Substitutions in a nanobody against NESP55

The target was neuroendocrine-specific golgi family protein P55 (NESP55) from Methylobacterium, possibly a single domain of it: MRMFVVTFHKQVSDDTGHERRALQHQVVVPAPSSESAITAGQTLFCEANGLVDWRLRADACDAAEVQEELT

The starting nanobody was: QVQLQESGGGLVQAGGSLRLSCAASGTISSNSLMGWYRQAPGKERELVASIIFHGYANYADSVKGRFTISRDNAKNTVYLQMNSLKPEDTAVYYCAVYQIASPGSTRARAYWGQGTQVTVSS

A model of the two together, with the target as the first chain:
Amino acid sequence: MRMFVVTFHKQVSDDTGHERRALQHQVVVPAPSSESAITAGQTLFCEANGLVDWRLRADACDAAEVQEELT
Amino acid sequence: QVQLQESGGGLVQAGGSLRLSCAASGTISSNSLMGWYRQAPGKERELVASIIFHGYANYADSVKGRFTISRDNAKNTVYLQMNSLKPEDTAVYYCAVYQIASPGSTRARAYWGQGTQVTVSS
Repeated sequence: MRMFVVTFHKQVSDDTGHERRALQHQVVVPAPSSESAITAGQTLFCEANGLVDWRLRADACDAAEVQEELT
Repeated sequence: QVQLQESGGGLVQAGGSLRLSCAASGTISSNSLMGWYRQAPGKERELVASIIFHGYANYADSVKGRFTISRDNAKNTVYLQMNSLKPEDTAVYYCAVYQIASPGSTRARAYWGQGTQVTVSS
């Protein structure tokens, strides 16, 4: 089973008008593909934040596969 | 650093129950995934159940309805209640924690327990 980091960002503007992406949440999920990981991560994000829709708190959601590292 | 200690494994007849425990020491991030994996002889290690810090659980199809993962935050401990056990559930069960290496990173650190044997006889 592959492991993914799912990351949620929101576009924000600072006082000078510059745009940036603010990290909202990250979660590690097991999934067979990045598409499945995004779906699982969106569900978990909603559960963690008491949301019915992840877009109420974020603008973007990405998944990236993790290589397991020994500790 | 996270150290994991499993307990609760053993020998049980088919149809029986066992409860596994995994006590964690050290700092556990709120974006981490904790879970149970198992590896039977001649098979790859597979995810059995996982739970995020705030209690959302996920299960392998082969154990849905029979196994329940839960978390006791006061004891920093995760449990796996295994009911209606079958010989196919025989494996070494490992506790694991996956934590994001740093904020914004796509790297995660994995911490593993040493494993506990579960044997289900017919």

The target site comprised strands bearing Met3, Val5 and Gln26 to Pro30, helical Ala40 and Leu44, and the chain's ends, including Met1 and Val66 to Leu70. Numbering is sequential along each chain and follows no antibody scheme. Every structure and outcome here was computed, and none was measured. Each trial altered the binder and was compared with the parent, the best design up to that point.

Trial 1. Y56F removed the hydroxyl from Tyr56 in CDR2. The starting design had no reliable placement on the target, so its residues had no assignable contacts. The variant scored level with the parent and was equally uncertain in position. It was not kept.

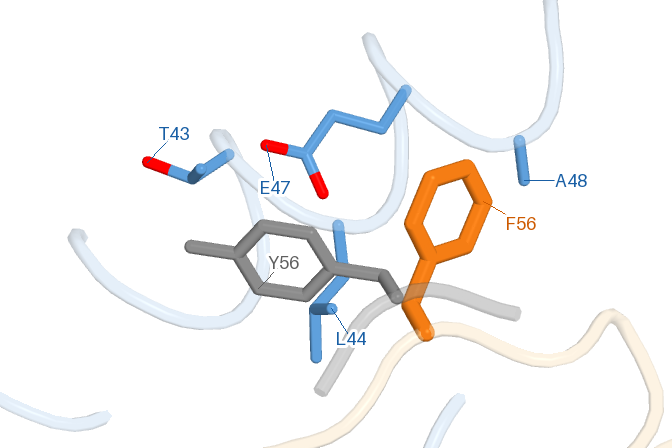
Y56F near target Thr43, Leu44 and Glu47, with the old side chain gray, the new one orange and target residues blue. In every panel, a dashed line is a polar contact in that particular model; a bond that most other predictions lack is treated as absent in the text.

Trial 2. I100V+A110S shortened one CDR3 side chain and added a hydroxyl to another, neither with a known partner. Predicted affinity hardly moved. The binding mode remained unresolved, and the parent stayed.

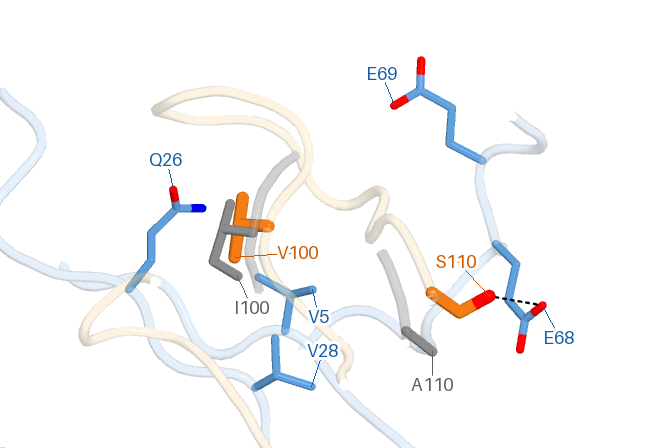
I100V+A110S with target Val5, Gln26, Val28, Glu68 and Glu69.

Trial 3. Y98T exchanged a CDR3 aromatic ring, its contacts unknown, for a small branched side chain. The two designs scored about the same, and no dependable complex emerged.

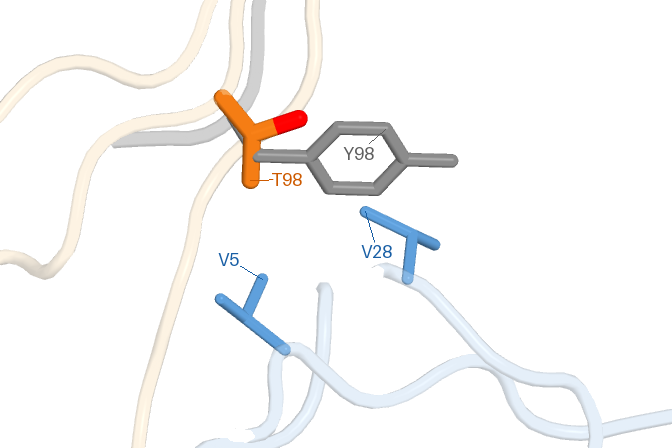
Y98T with target Val5 and Val28, the old binder laid onto the new pose.

Trial 4. L33K+G104T put a charge in CDR1 and a side chain on a CDR3 glycine, again without known partners. The pair was expected to reduce affinity. With neither design securely placed, contacts could not explain why.

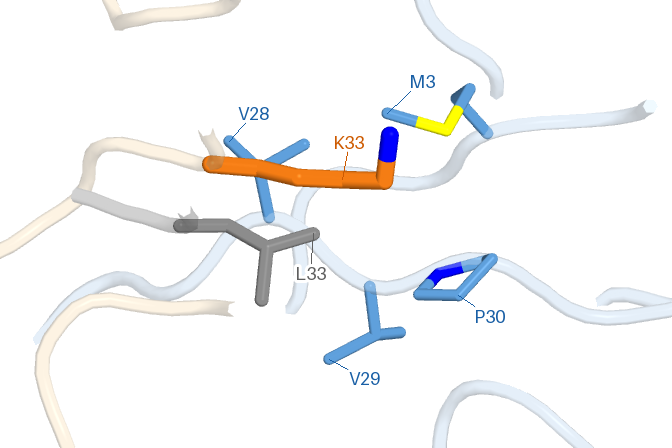
L33K beside target Met3, Val28, Val29 and Pro30.

Trial 5. R109N removed a positive charge from CDR3, where Arg109 had no established contact. This scored on a par with the parent and left the placement unsettled.

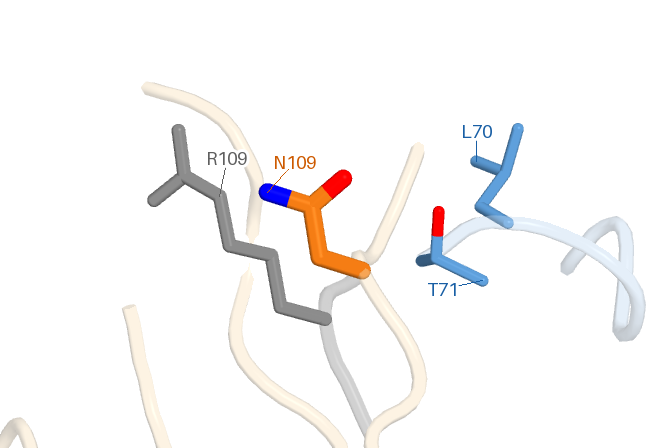
R109N near target Leu70 and Thr71.

Trial 6. Y98L+A108I placed branched hydrocarbon side chains at two CDR3 positions of uncertain role. The variant scored below the parent. It also lacked a credible pose, and neither substitution could be singled out.

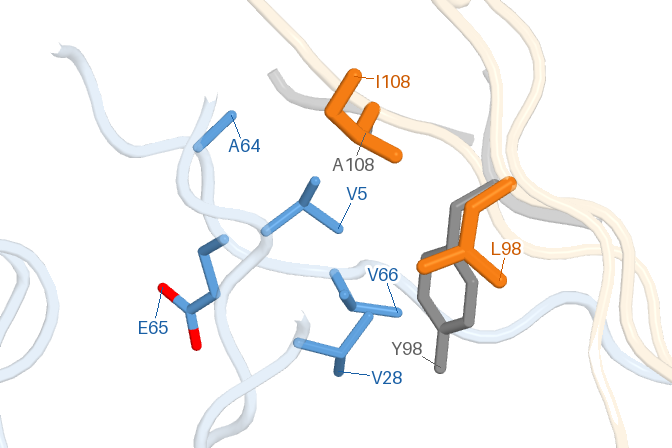
Y98L+A108I with target Val5, Val28 and Val66, the old binder laid onto the new pose.

Trial 7. Y98S+G104L shrank Tyr98 and enlarged Gly104, both still without defined partners. Together they were expected to reduce affinity. Leucine may have restricted a loop that needed glycine's flexibility, but no trustworthy structure supported that guess.

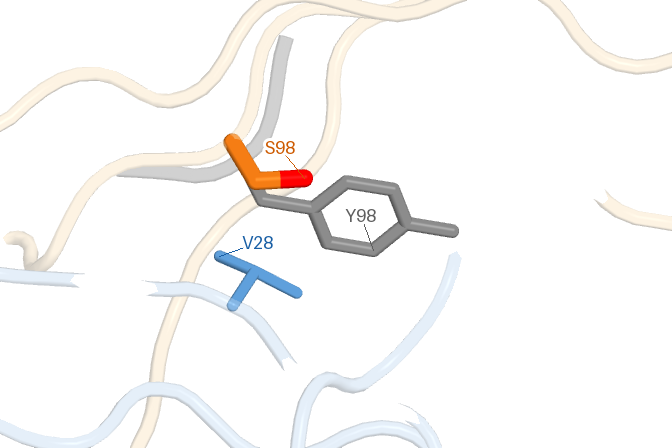
Y98S near target Val28, the old binder laid onto the new pose.

Trial 8. S50A+A110S removed a hydroxyl in CDR2 and added one in CDR3, at positions with no assigned contacts. The variant scored far above the parent and replaced it. A credible complex now appeared, with Ala50 against target Pro30 and Ser110 hydrogen-bonded to target Glu68. A methyl group plausibly suited the nonpolar proline ring, and a hydroxyl the carboxylate. A110S had brought no gain alongside I100V, but neither of the present substitutions was tested alone, so they shared the credit.

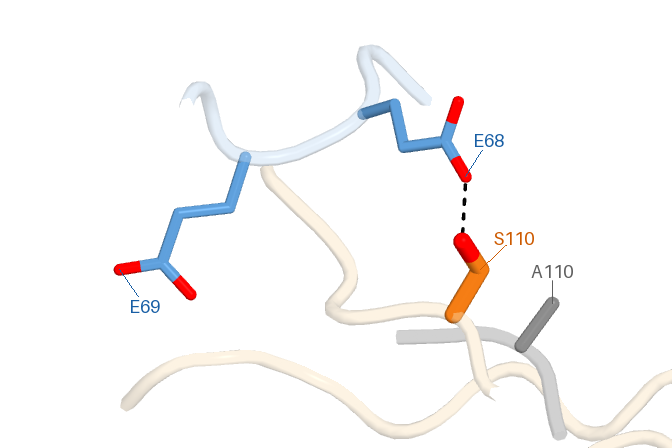
A110S with target Glu68 and Glu69.

Trial 9. N58S+S105E changed CDR2 and CDR3. Asn58 had rested on target Met1 and Pro30 and hydrogen-bonded to the Pro30 backbone, while the backbone of Ser105 had bonded to target Gln26. Affinity was expected to fall sharply. The reliable placement vanished, perhaps because serine could not reach as far as asparagine, or because glutamate disturbed the loop.

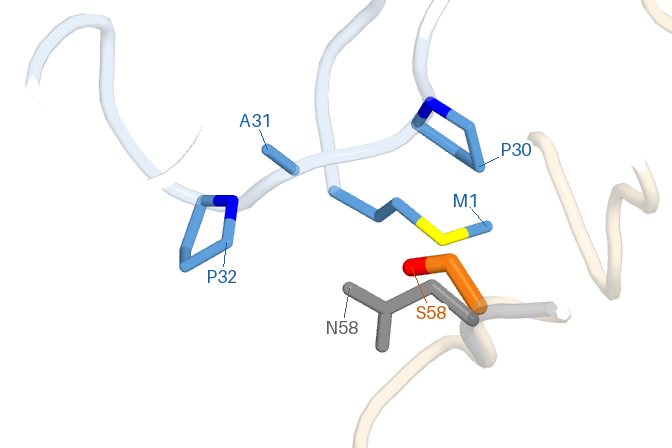
N58S with target Met1, Pro30, Ala31 and Pro32, the variant laid onto the earlier design's pose.

Trial 10. L33N put an amide in place of the CDR1 leucine that had touched target Met3, Val28 and Pro30. It scored below the parent. Asn33 kept Met3 and Val28 and bonded to the Val28 backbone, and binder Tyr98 and Ala108 gained contact with target Val66. However, residue 33, Ala50 and Tyr56 all lost Pro30, and Tyr56 also lost target Ala40. The new hydrogen bond apparently came at the expense of CDR2's packing.

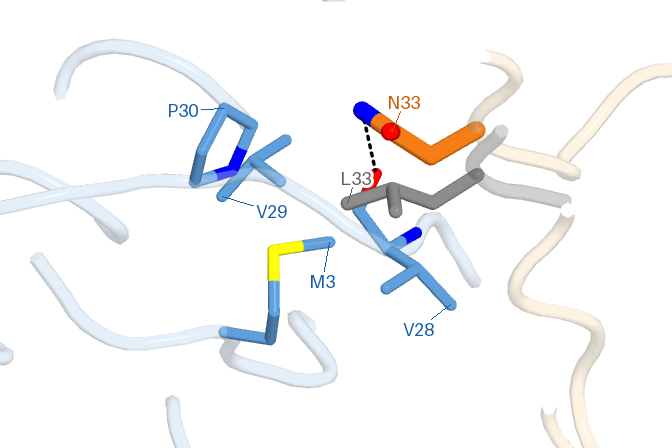
L33N with target Met3, Val28, Val29 and Pro30.

Trial 11. L33S put a smaller polar residue at the same leucine, among target Met3, Val28 and Pro30. This was expected to enhance affinity, and it became the parent. Ser33 retained Met3 and Val28. Binder Tyr56 gained a hydrogen bond to the target's Pro30 backbone, and Leu47 and Ile52 reached target Arg2 and Val29, respectively, although Thr106 lost its backbone bond to target Gln67. Serine's small size probably let CDR2 settle against the target better than leucine or asparagine had.

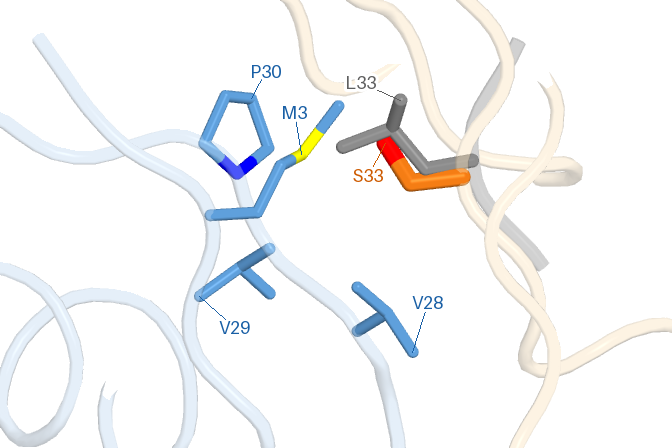
L33S with target Met3, Val28, Val29 and Pro30.

Trial 12. A108V enlarged a CDR3 alanine that had leaned on target Val66. The variant scored above the parent and was carried forward. Val108 kept that contact and paired backbone to backbone with target Gln67 and Glu69. Binder Ala101 now met Glu69, and Arg107 met Glu68 and Glu69, while Ile52 left target Val29. Valine favors extended backbones, which may have helped CDR3 lie along the target's tail. The similar isoleucine had been tried only with Y98L, in a parent without a settled pose.

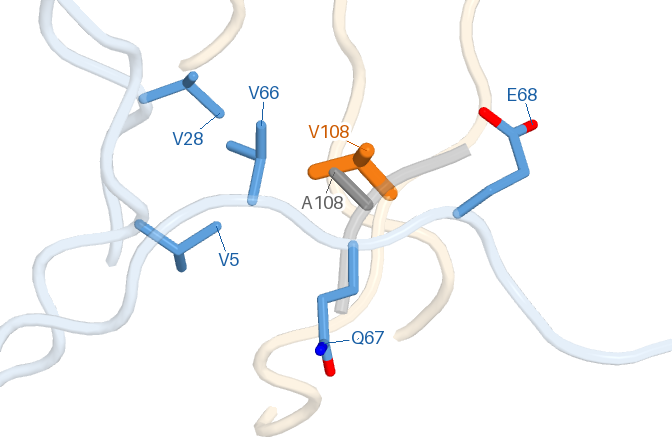
A108V with target Val5, Val28, Val66, Gln67 and Glu68.

Trial 13. F53R replaced a CDR2 phenylalanine that had no lasting contact with the target. Predicted affinity was essentially unchanged, and the parent stayed. Arg53 found no partner either, which likely explained the tolerance. Elsewhere, binder Arg107 gained a hydrogen bond to target Gln67, without evident benefit.

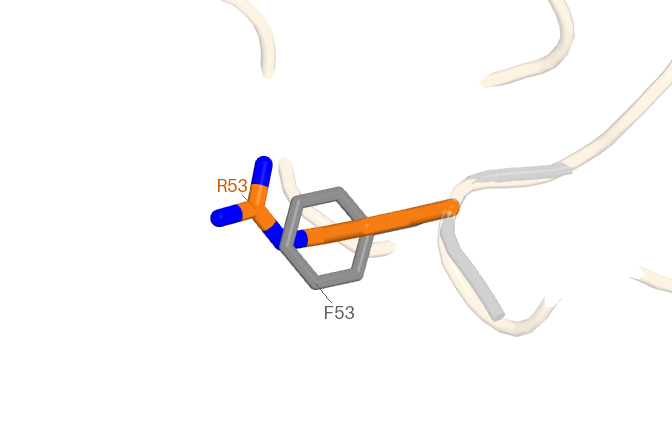
F53R, with no target residue close enough to be drawn.

Trial 14. H54Y+S102A altered His54 in CDR2, which had no persistent partner, and Ser102 in CDR3, which had only grazed target Gln26. The pair scored alongside the parent and was set aside. Tyr54 remained free, Ala102 still only brushed Gln26, and the Arg107 bond to target Gln67 reappeared. Both positions seemed peripheral.

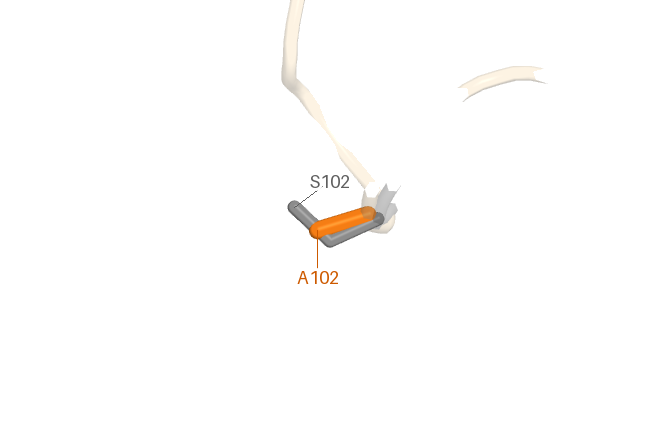
S102A, with no target residue near enough to be shown.

Trial 15. T106H introduced an imidazole in CDR3, where threonine had rested on target Ala64. No appreciable change in affinity was expected, so Thr106 stayed. His106 preserved the contact and added a hydrogen bond to target Asp62, which may merely have replaced bonds to water.

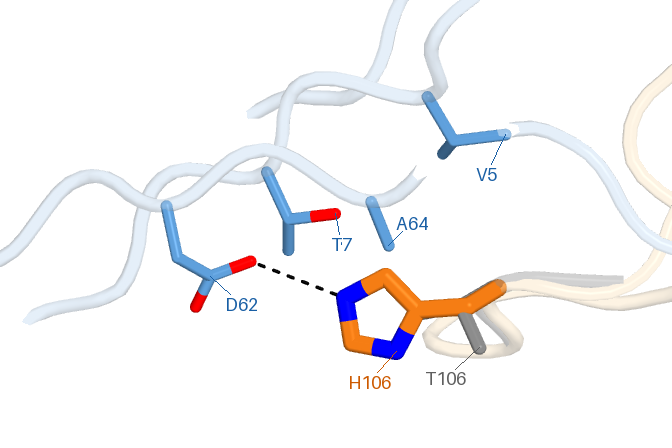
T106H with target Val5, Thr7, Asp62 and Ala64.

Trial 16. N58R+G104I enlarged two residues. Asn58 had contacted target Met1 and Pro30, including the Pro30 backbone, and Gly104 had bonded through its backbone to target Gln26. The variant scored far below the parent. Arg58 kept the packing but bonded to target Ser36 instead, while Ile104 lost Gln26 and merely skimmed target Leu23. Binder Tyr56 lost Pro30 and Ile100 lost target Val27, though Ser33 gained a bond to the target's Val28 backbone. Added bulk probably displaced the loops, but either substitution could have been responsible.

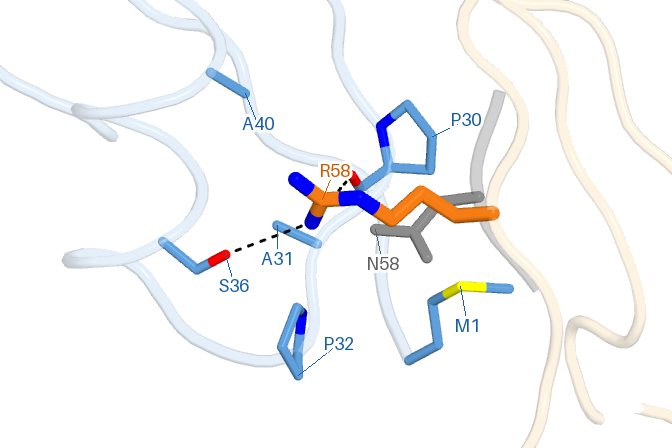
N58R with target Met1, Pro30, Pro32, Ser36 and Ala40.

Trial 17. H54Y, this time alone, replaced the CDR2 histidine that lacked a stable partner. It scored much like the parent and was not retained. Tyr54 again stayed clear of the target, the likely reason for the indifference. Binder Arg107 bonded to target Gln67, and Tyr98 lost target Met3.

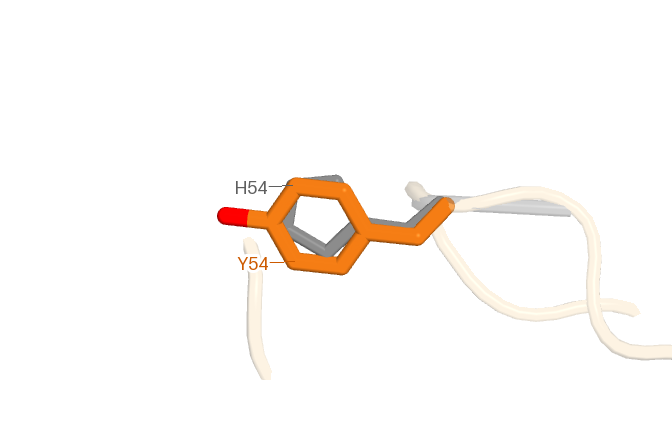
H54Y, with no target residue within drawing range.

Trial 18. Y98L, also alone, removed the CDR3 ring that had spanned target Met3 and Val66. It was expected to reduce affinity. Leu98 touched only Met3, and binder Ser33 lost its own contact with that methionine. Leucine was apparently too short to bridge the patch.

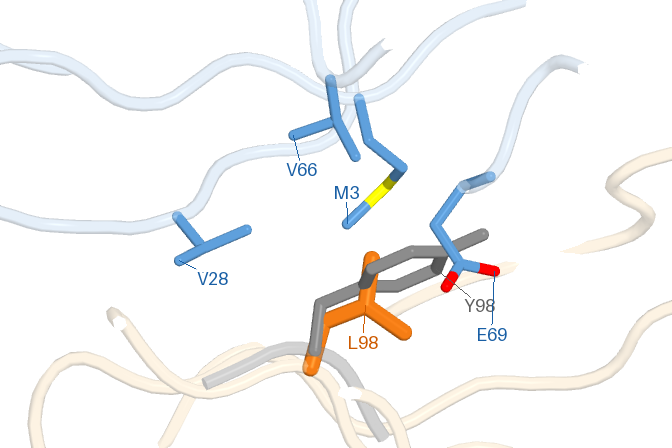
Y98L with target Met3, Val28, Val66 and Glu69.

The best design overall came from trial 12 and carried L33S+S50A+A108V+A110S. It scored far above the start and had a confidently predicted interface: QVQLQESGGGLVQAGGSLRLSCAASGTISSNSSMGWYRQAPGKERELVAAIIFHGYANYADSVKGRFTISRDNAKNTVYLQMNSLKPEDTAVYYCAVYQIASPGSTRVRSYWGQGTQVTVSS

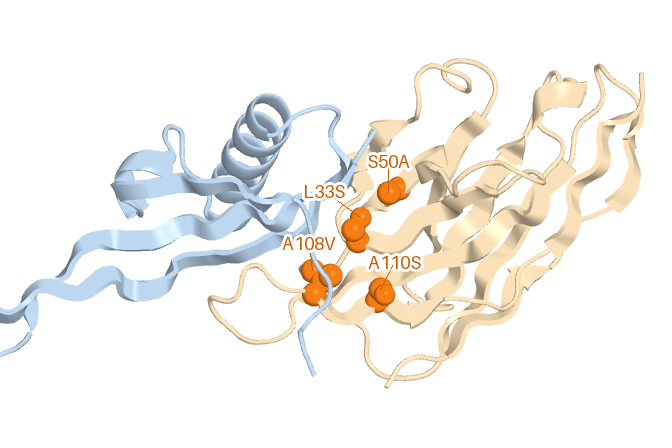
The final complex, with the target pale blue, the binder pale orange and the side chains that differ from the start as orange spheres.

For this target, the predictions favored small binder residues beside the nonpolar patch of Met3, Val28 and Pro30: serine at 33 and alanine at 50, the latter introduced only with A110S. Around them, binder Tyr56 and Asn58 hydrogen-bonded to the target's Pro30 backbone, Leu47 covered target Met1 to Met3, and Ile52 and Tyr56 met target Leu44. Binder Tyr98 supplied the reach from target Met3 to Val66, while Asn31 and Ile100 lay along target Gln26 to Val28.

Along the target's acidic tail, the models favored valine at binder position 108 for backbone pairing, flanked by polar residues: Arg107 along target Gln67 to Leu70, Arg109 in a salt bridge with Glu69, and Ser110 bonded to Glu68. Binder positions 53, 54, 102 and 106 tolerated the changes tried but offered no gain.

The predictions argued against asparagine at 33 and leucine at 98. They also suggested leaving Asn58, Gly104 and Ser105 alone, although those were only ever changed in pairs. An extra hydrogen bond was not enough by itself, especially when CDR2 lost its hold on the target's Pro30.